How does an antibody grip a helical surface where greasy side chains lie among acids and bases? It has to cover the nonpolar patches while giving the neighbouring charges suitable partners. That is the problem posed by this site on Csm2, a bacterial protein of type III-A CRISPR systems.

The target sequence: MITQVKLLRNVEDQLDDIVQLAEECIAKTNATQKEITGSQLRNLQNLAAATNSLRALENFIAYQMGRGNIPKEVGNQIMEDFQYLYKKAKEIANNEKADEQFERKLLIEMIQMYLGFLVRKFVAERKGEEK

The starting antibody Fv: VH: EVQLVESGGGLVQPGRSLRLSCAASGFFFSFVNMHWVRQAPGKGLEWVSGINFNGSDIDYADSVKGRFTISRDNAKNSLYLQMNSLRAEDTALYYCAKMERYQRPGDPDANYWGQGTLVTVSS VL: DIQMTQSPSSLSASVGDRVTITCRASQSIGNNLNWFQHKPGKAPKLLIYGASNLHSGVPSRFSGSGSGTDFTLTISSLQPEDFATYYCQQLLSYTLATFGQGTKLEIK

Residues are numbered sequentially along each chain, not by an antibody scheme. All structures and outcomes here are computed predictions, untested at the bench. Each candidate is compared with the baseline, the best design so far.

## Heavy D57N/R104Y

Would I regret ordering heavy D57N/R104Y? Probably: predicted binding gets much worse. In the baseline, heavy D57 rests against target K72, while heavy R104 lies along target L21 and Y84 and forms a salt bridge with E24. The candidate removes both charges and has no reliable pose, so neither mutation can be singled out.

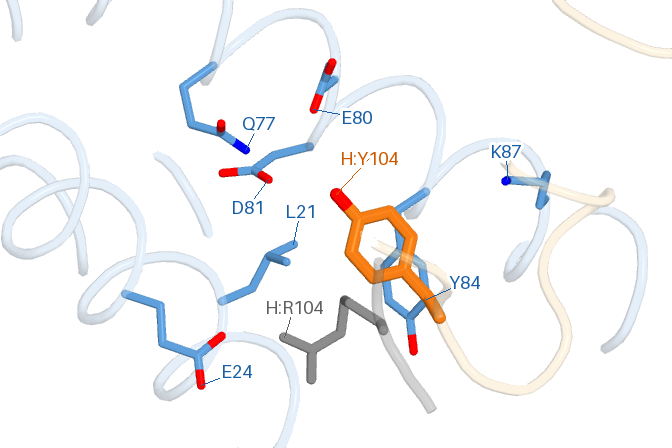
Heavy R104Y overlaid on the earlier pose near target L21, E24 and Y84, with the old side chain gray, the new one orange and target residues blue. Each close-up shows one of several predicted models, with close polar atoms joined by dashes; the discussion ignores those that don't recur across predictions.

## Heavy E100P

Does heavy E100P send binding up, down or nowhere? The prediction is flat. Proline removes a CDR-H3 acid that sits uncomfortably near target E80, but makes no lasting contact itself. Heavy R101 trades its backbone hydrogen bond to E80 for a salt bridge, and heavy Y102 leaves target K28 and Q77. Gains and losses may cancel; the baseline stays.

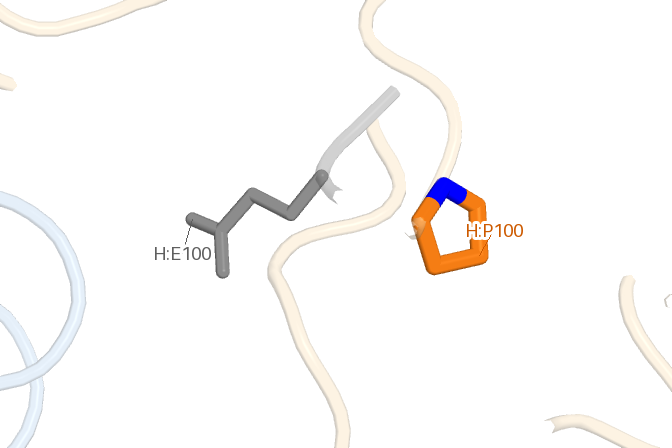
Heavy E100P, with the old binder laid onto the new pose and no target residue close enough to draw.

## Heavy F28E

What is the expected outcome of heavy F28E? Greatly diminished binding, with no dependable pose. The CDR-H1 phenylalanine covers target L54 and Y86, and a charged carboxylate is probably a poor substitute on that nonpolar patch.

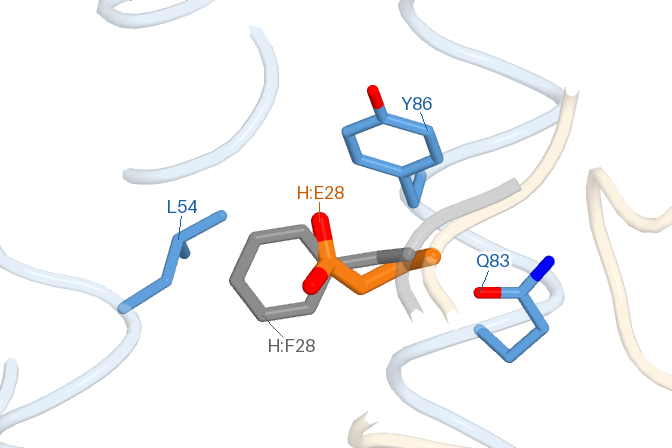
Heavy F28E overlaid on the earlier pose, beside target L54, Q83 and Y86.

## Heavy F31I

Is heavy F31I an order I'd regret? Likely so: modelled binding falls sharply, and no clear pose emerges. Heavy F31 nestles among target L54, M79, F82 and Q83. Isoleucine is greasy too, but its shorter, branched shape presumably cannot fill the ring's space.

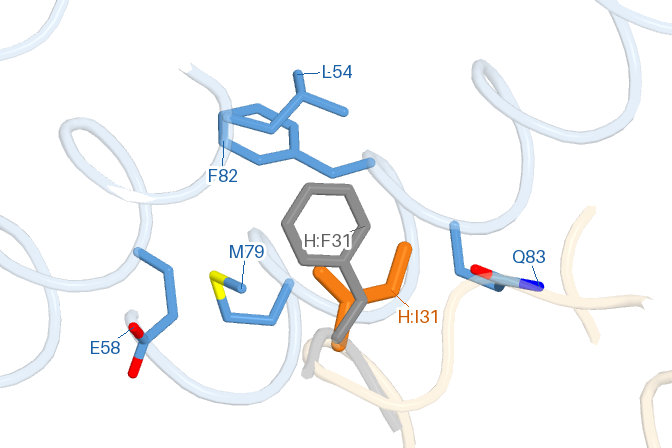
Heavy F31I overlaid on the earlier pose, among target L54, M79, F82 and Q83.

## Heavy N52Y/light Y94S

Up, down or flat after heavy N52Y/light Y94S? Down, by the prediction. Heavy N52 hydrogen-bonds to target N76; tyrosine bonds to that residue's backbone and reaches E80. Light Y94 spreads across target E73, N76, Q77 and E80, whereas serine offers only a hydrogen bond to E80. The pose shifts, and heavy F28 and F31 slip off target L54. That lost packing may be the cost, but the mutations' roles cannot be separated.

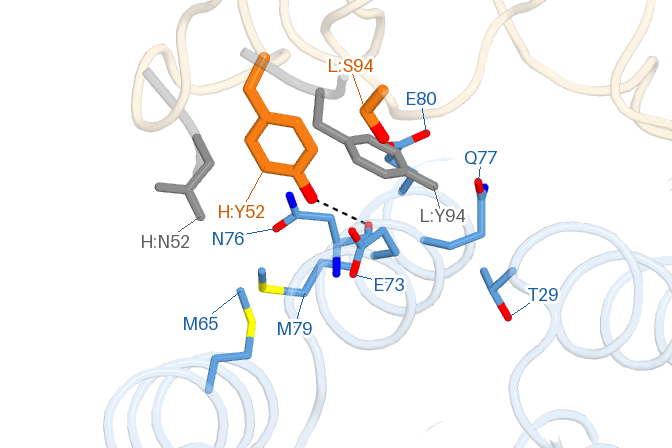
Heavy N52Y and light Y94S near target E73, N76, Q77 and E80.

## Heavy R104L

What should we expect from heavy R104L? Much weaker predicted binding, without a settled pose. Leucine could in principle pack against target L21 and Y84, but cannot pair with E24. Arginine's reach and charge both plausibly matter.

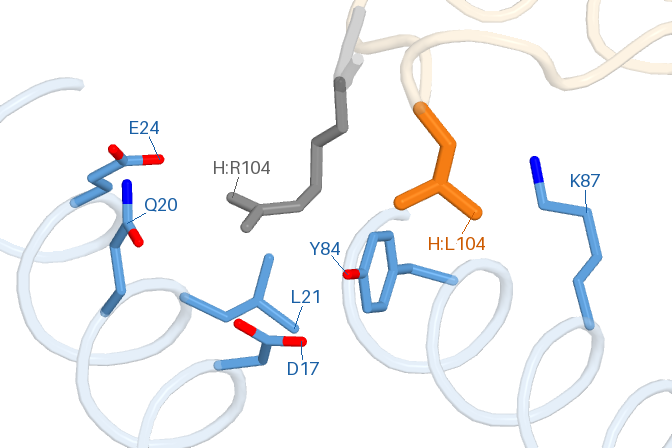
Heavy R104L near target L21, E24 and Y84.

## Heavy F27E

Would ordering heavy F27E be a mistake? Probably: computed binding drops steeply and the pose becomes uncertain. Heavy F27 only grazes target Q83 and Y86, so its contacts don't explain this. The ring may instead support the shape of CDR-H1.

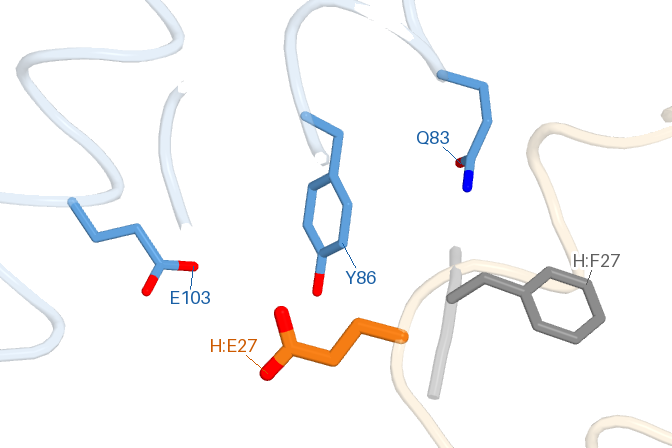
Heavy F27E overlaid on the earlier pose, near target Q83, Y86 and E103.

## Heavy F28Y/light T95S

Which way does binding go with heavy F28Y/light T95S? Up, in the model, and this becomes the baseline. Tyrosine keeps an aromatic ring against target L54 and Y86, though the backbone hydrogen bond to Q83 is not seen here. Light residue 95 has no stable target contact before or after. The contacts don't explain the gain, and neither mutation can claim it alone.

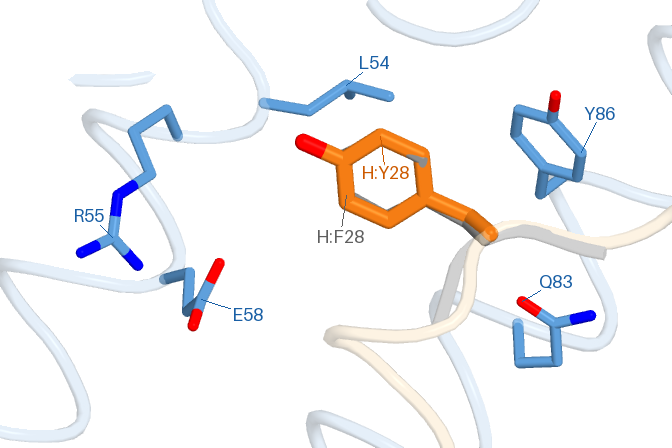
Heavy F28Y beside target L54, R55 and Y86.

## Heavy V32N

What is the likely result of heavy V32N? Far poorer predicted binding, with no trustworthy pose. Valine sits against target Q83. Asparagine brings an amide that needs hydrogen-bond partners, and this spot may not supply them.

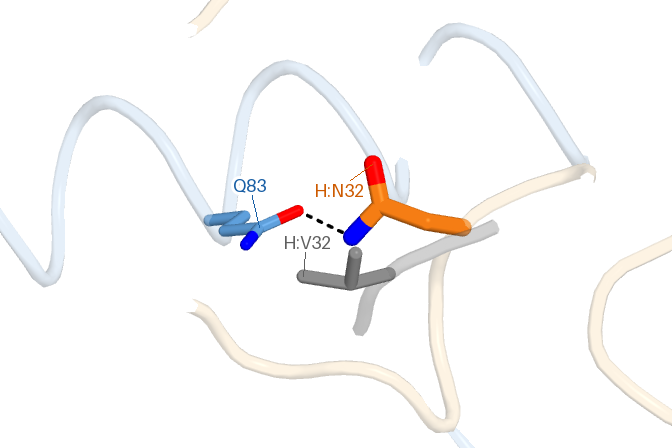
Heavy V32N next to target Q83.

## Heavy Y102R/N111F

Would I be sorry I ordered heavy Y102R/N111F? Probably; predicted binding gets worse. Arginine keeps tyrosine's backbone hydrogen bond to target E80 and its contact with Q77, leaves K28, and adds salt bridges to E24 and D81. Heavy residue 111 stays off the target. The new charge pairs may not repay the water they displace, or the phenylalanine may disturb CDR-H3.

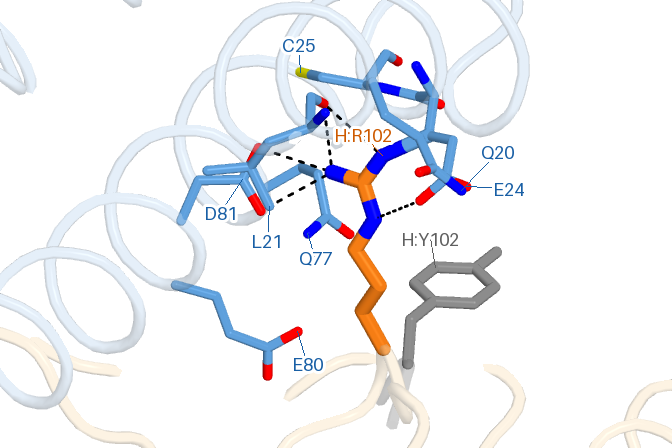
Heavy Y102R near target E24, Q77, E80 and D81.

## Heavy P108D

Up, down or flat for heavy P108D? Predicted binding goes up, so the mutation joins the baseline. Proline makes no steady contact, and aspartate merely brushes target K87. Nearby, heavy K98 and R104 no longer crowd target K87 and K28, respectively, although heavy E100 loses a salt bridge to K87 and approaches E80. An extra acid near that lysine, or a more flexible loop, could account for the gain.

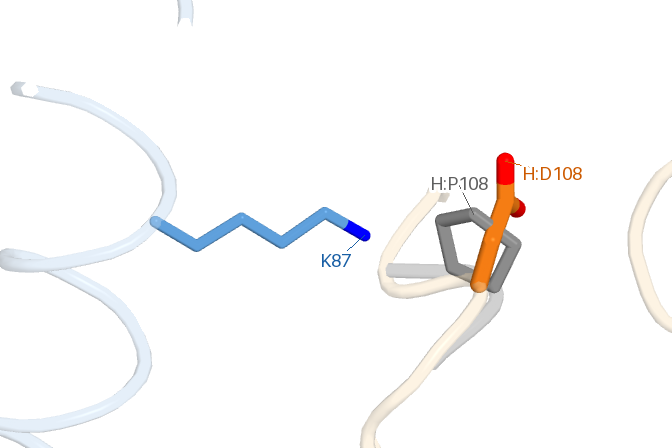
Heavy P108D near target K87.

## Heavy N54L

What does the model expect of heavy N54L? A large loss of binding, and no convincing pose. Heavy N54 touches target A62, seemingly a fine partner for leucine. The contact doesn't explain the loss; perhaps the CDR-H2 turn needs asparagine's backbone geometry.

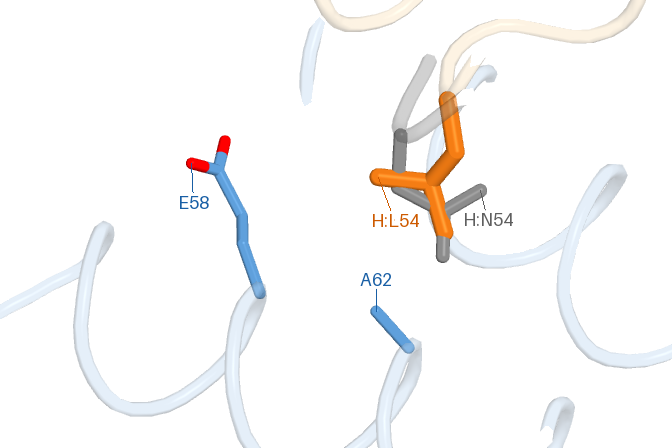
Heavy N54L beside target E58 and A62.

## Heavy V32I/S56T

Is heavy V32I/S56T one I'd regret? Very likely: predicted binding is far worse. Isoleucine retains valine's contact with target Q83. Serine's backbone hydrogen bond to target K72 disappears, leaving threonine only skimming M65 and K72. That lost bond is a suspect, though both mutations add bulk.

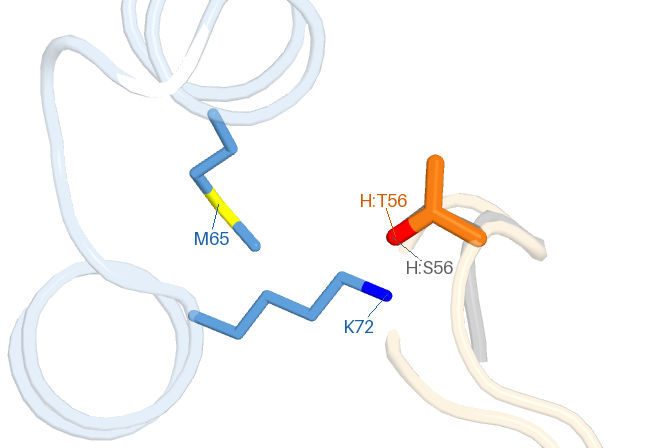
Heavy S56T near target M65 and K72.

## Heavy R104P

Does binding rise, fall or hold with heavy R104P? It is predicted to fall a long way, with no well-defined pose. In this baseline, arginine lies against target L21 and Y84 and pairs with D81. Proline, like leucine, lacks the charge and reach, and it also constrains the backbone.

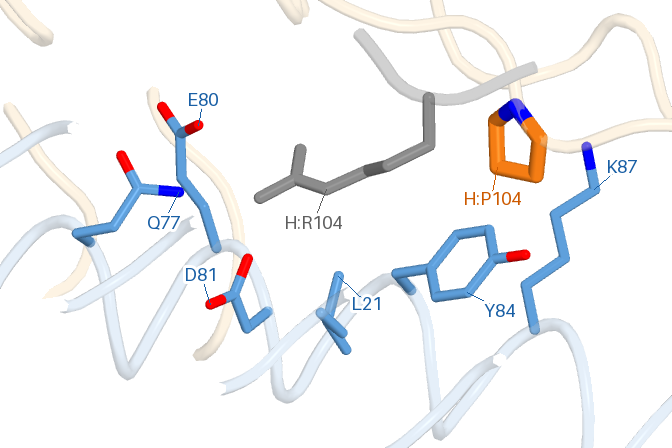
Heavy R104P overlaid on the earlier pose, near target L21, D81 and Y84.

## Heavy V32I/D109P

What outcome is expected for heavy V32I/D109P? Probably unchanged binding, so the baseline stands. Isoleucine again meets target Q83. Proline gives up aspartate's salt bridge to target K87, but heavy E100 picks one up, perhaps compensating. V32I being tolerated here points to S56T as the earlier problem, without proving it.

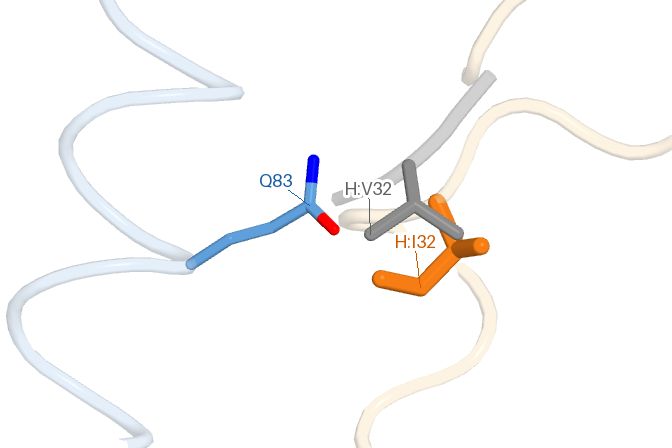
Heavy V32I against target Q83.

## Heavy D57H

Might I regret heavy D57H? Probably: predicted binding is much weaker, and no firm pose is found. Aspartate now forms a salt bridge with target K72 and a hydrogen bond with N76. Bulkier, mostly neutral histidine is unlikely to replace both. The earlier D57N also removed this charge, though alongside another mutation.

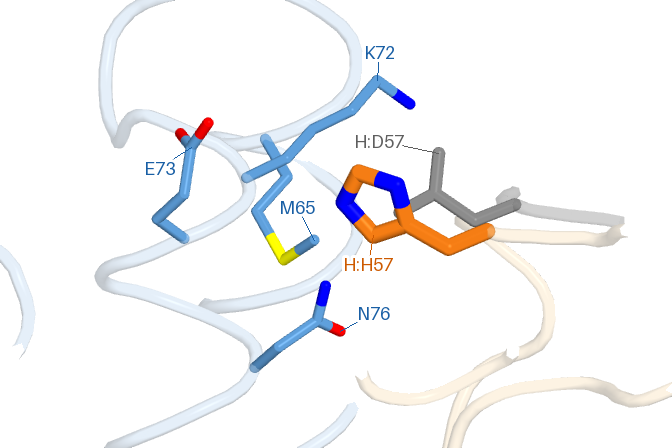
Heavy D57H overlaid on the earlier pose, near target K72 and N76.

## Heavy E100T

Up, down or flat with heavy E100T? Up, the model says, and the mutation is kept. Threonine stays against target E80 without glutamate's repulsion. Proline removed the charge too but lost the contact, which may be why it brought no gain. Elsewhere, heavy R104 regains its salt bridge to target E24 while nearing K28, and heavy D107 trades its salt bridge with K87 for simple contact.

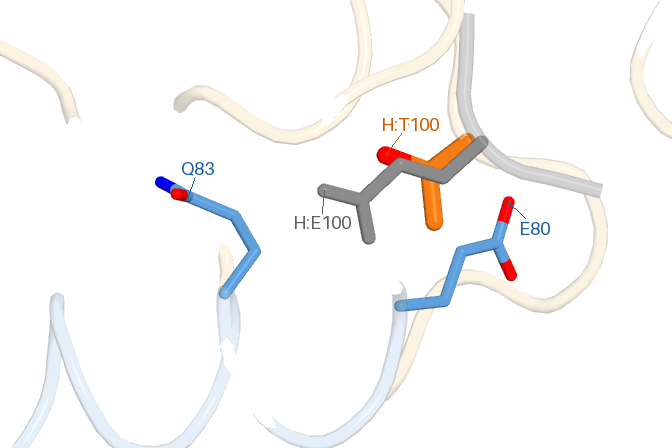
Heavy E100T beside target E80 and Q83.

## What this target wants

The best design carries heavy F28Y/E100T/P108D and light T95S. It has a confidently modelled interface and is predicted to bind far better than the starting antibody.

Its sequence: VH: EVQLVESGGGLVQPGRSLRLSCAASGFYFSFVNMHWVRQAPGKGLEWVSGINFNGSDIDYADSVKGRFTISRDNAKNSLYLQMNSLRAEDTALYYCAKMTRYQRPGDDDANYWGQGTLVTVSS VL: DIQMTQSPSSLSASVGDRVTITCRASQSIGNNLNWFQHKPGKAPKLLIYGASNLHSGVPSRFSGSGSGTDFTLTISSLQPEDFATYYCQQLLSYSLATFGQGTKLEIK

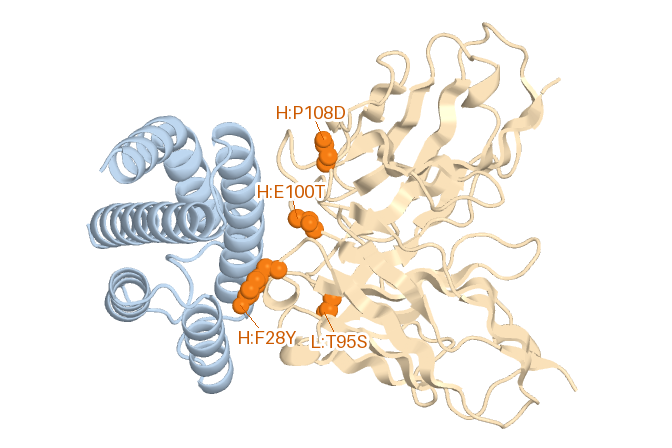
The final complex, with the target pale blue, the binder pale orange and the changed side chains as orange spheres.

The predictions favor aromatic rings at heavy 28 and 31 over the target patch of L54, M79, F82 and Y86, with a compact nonpolar residue at heavy 32 against target Q83. Heavy F53 and light Y94 also supply broad contacts, though the former was never varied and the latter never alone.

Around those rings, they favor matched charges: aspartate at heavy 57 for target K72, arginine at heavy 104 for target E24 or D81, and acids in CDR-H3 near target K87. Against target E80, neutral threonine at heavy 100 does best of the residues tried.

They argue against putting an acid at heavy 27 or 28, shrinking the ring at heavy 31, or removing the charges at heavy 57 and 104. Heavy N54 and S56 are also safest left alone, since changes to this stretch of CDR-H2 come with large predicted losses despite its modest contacts.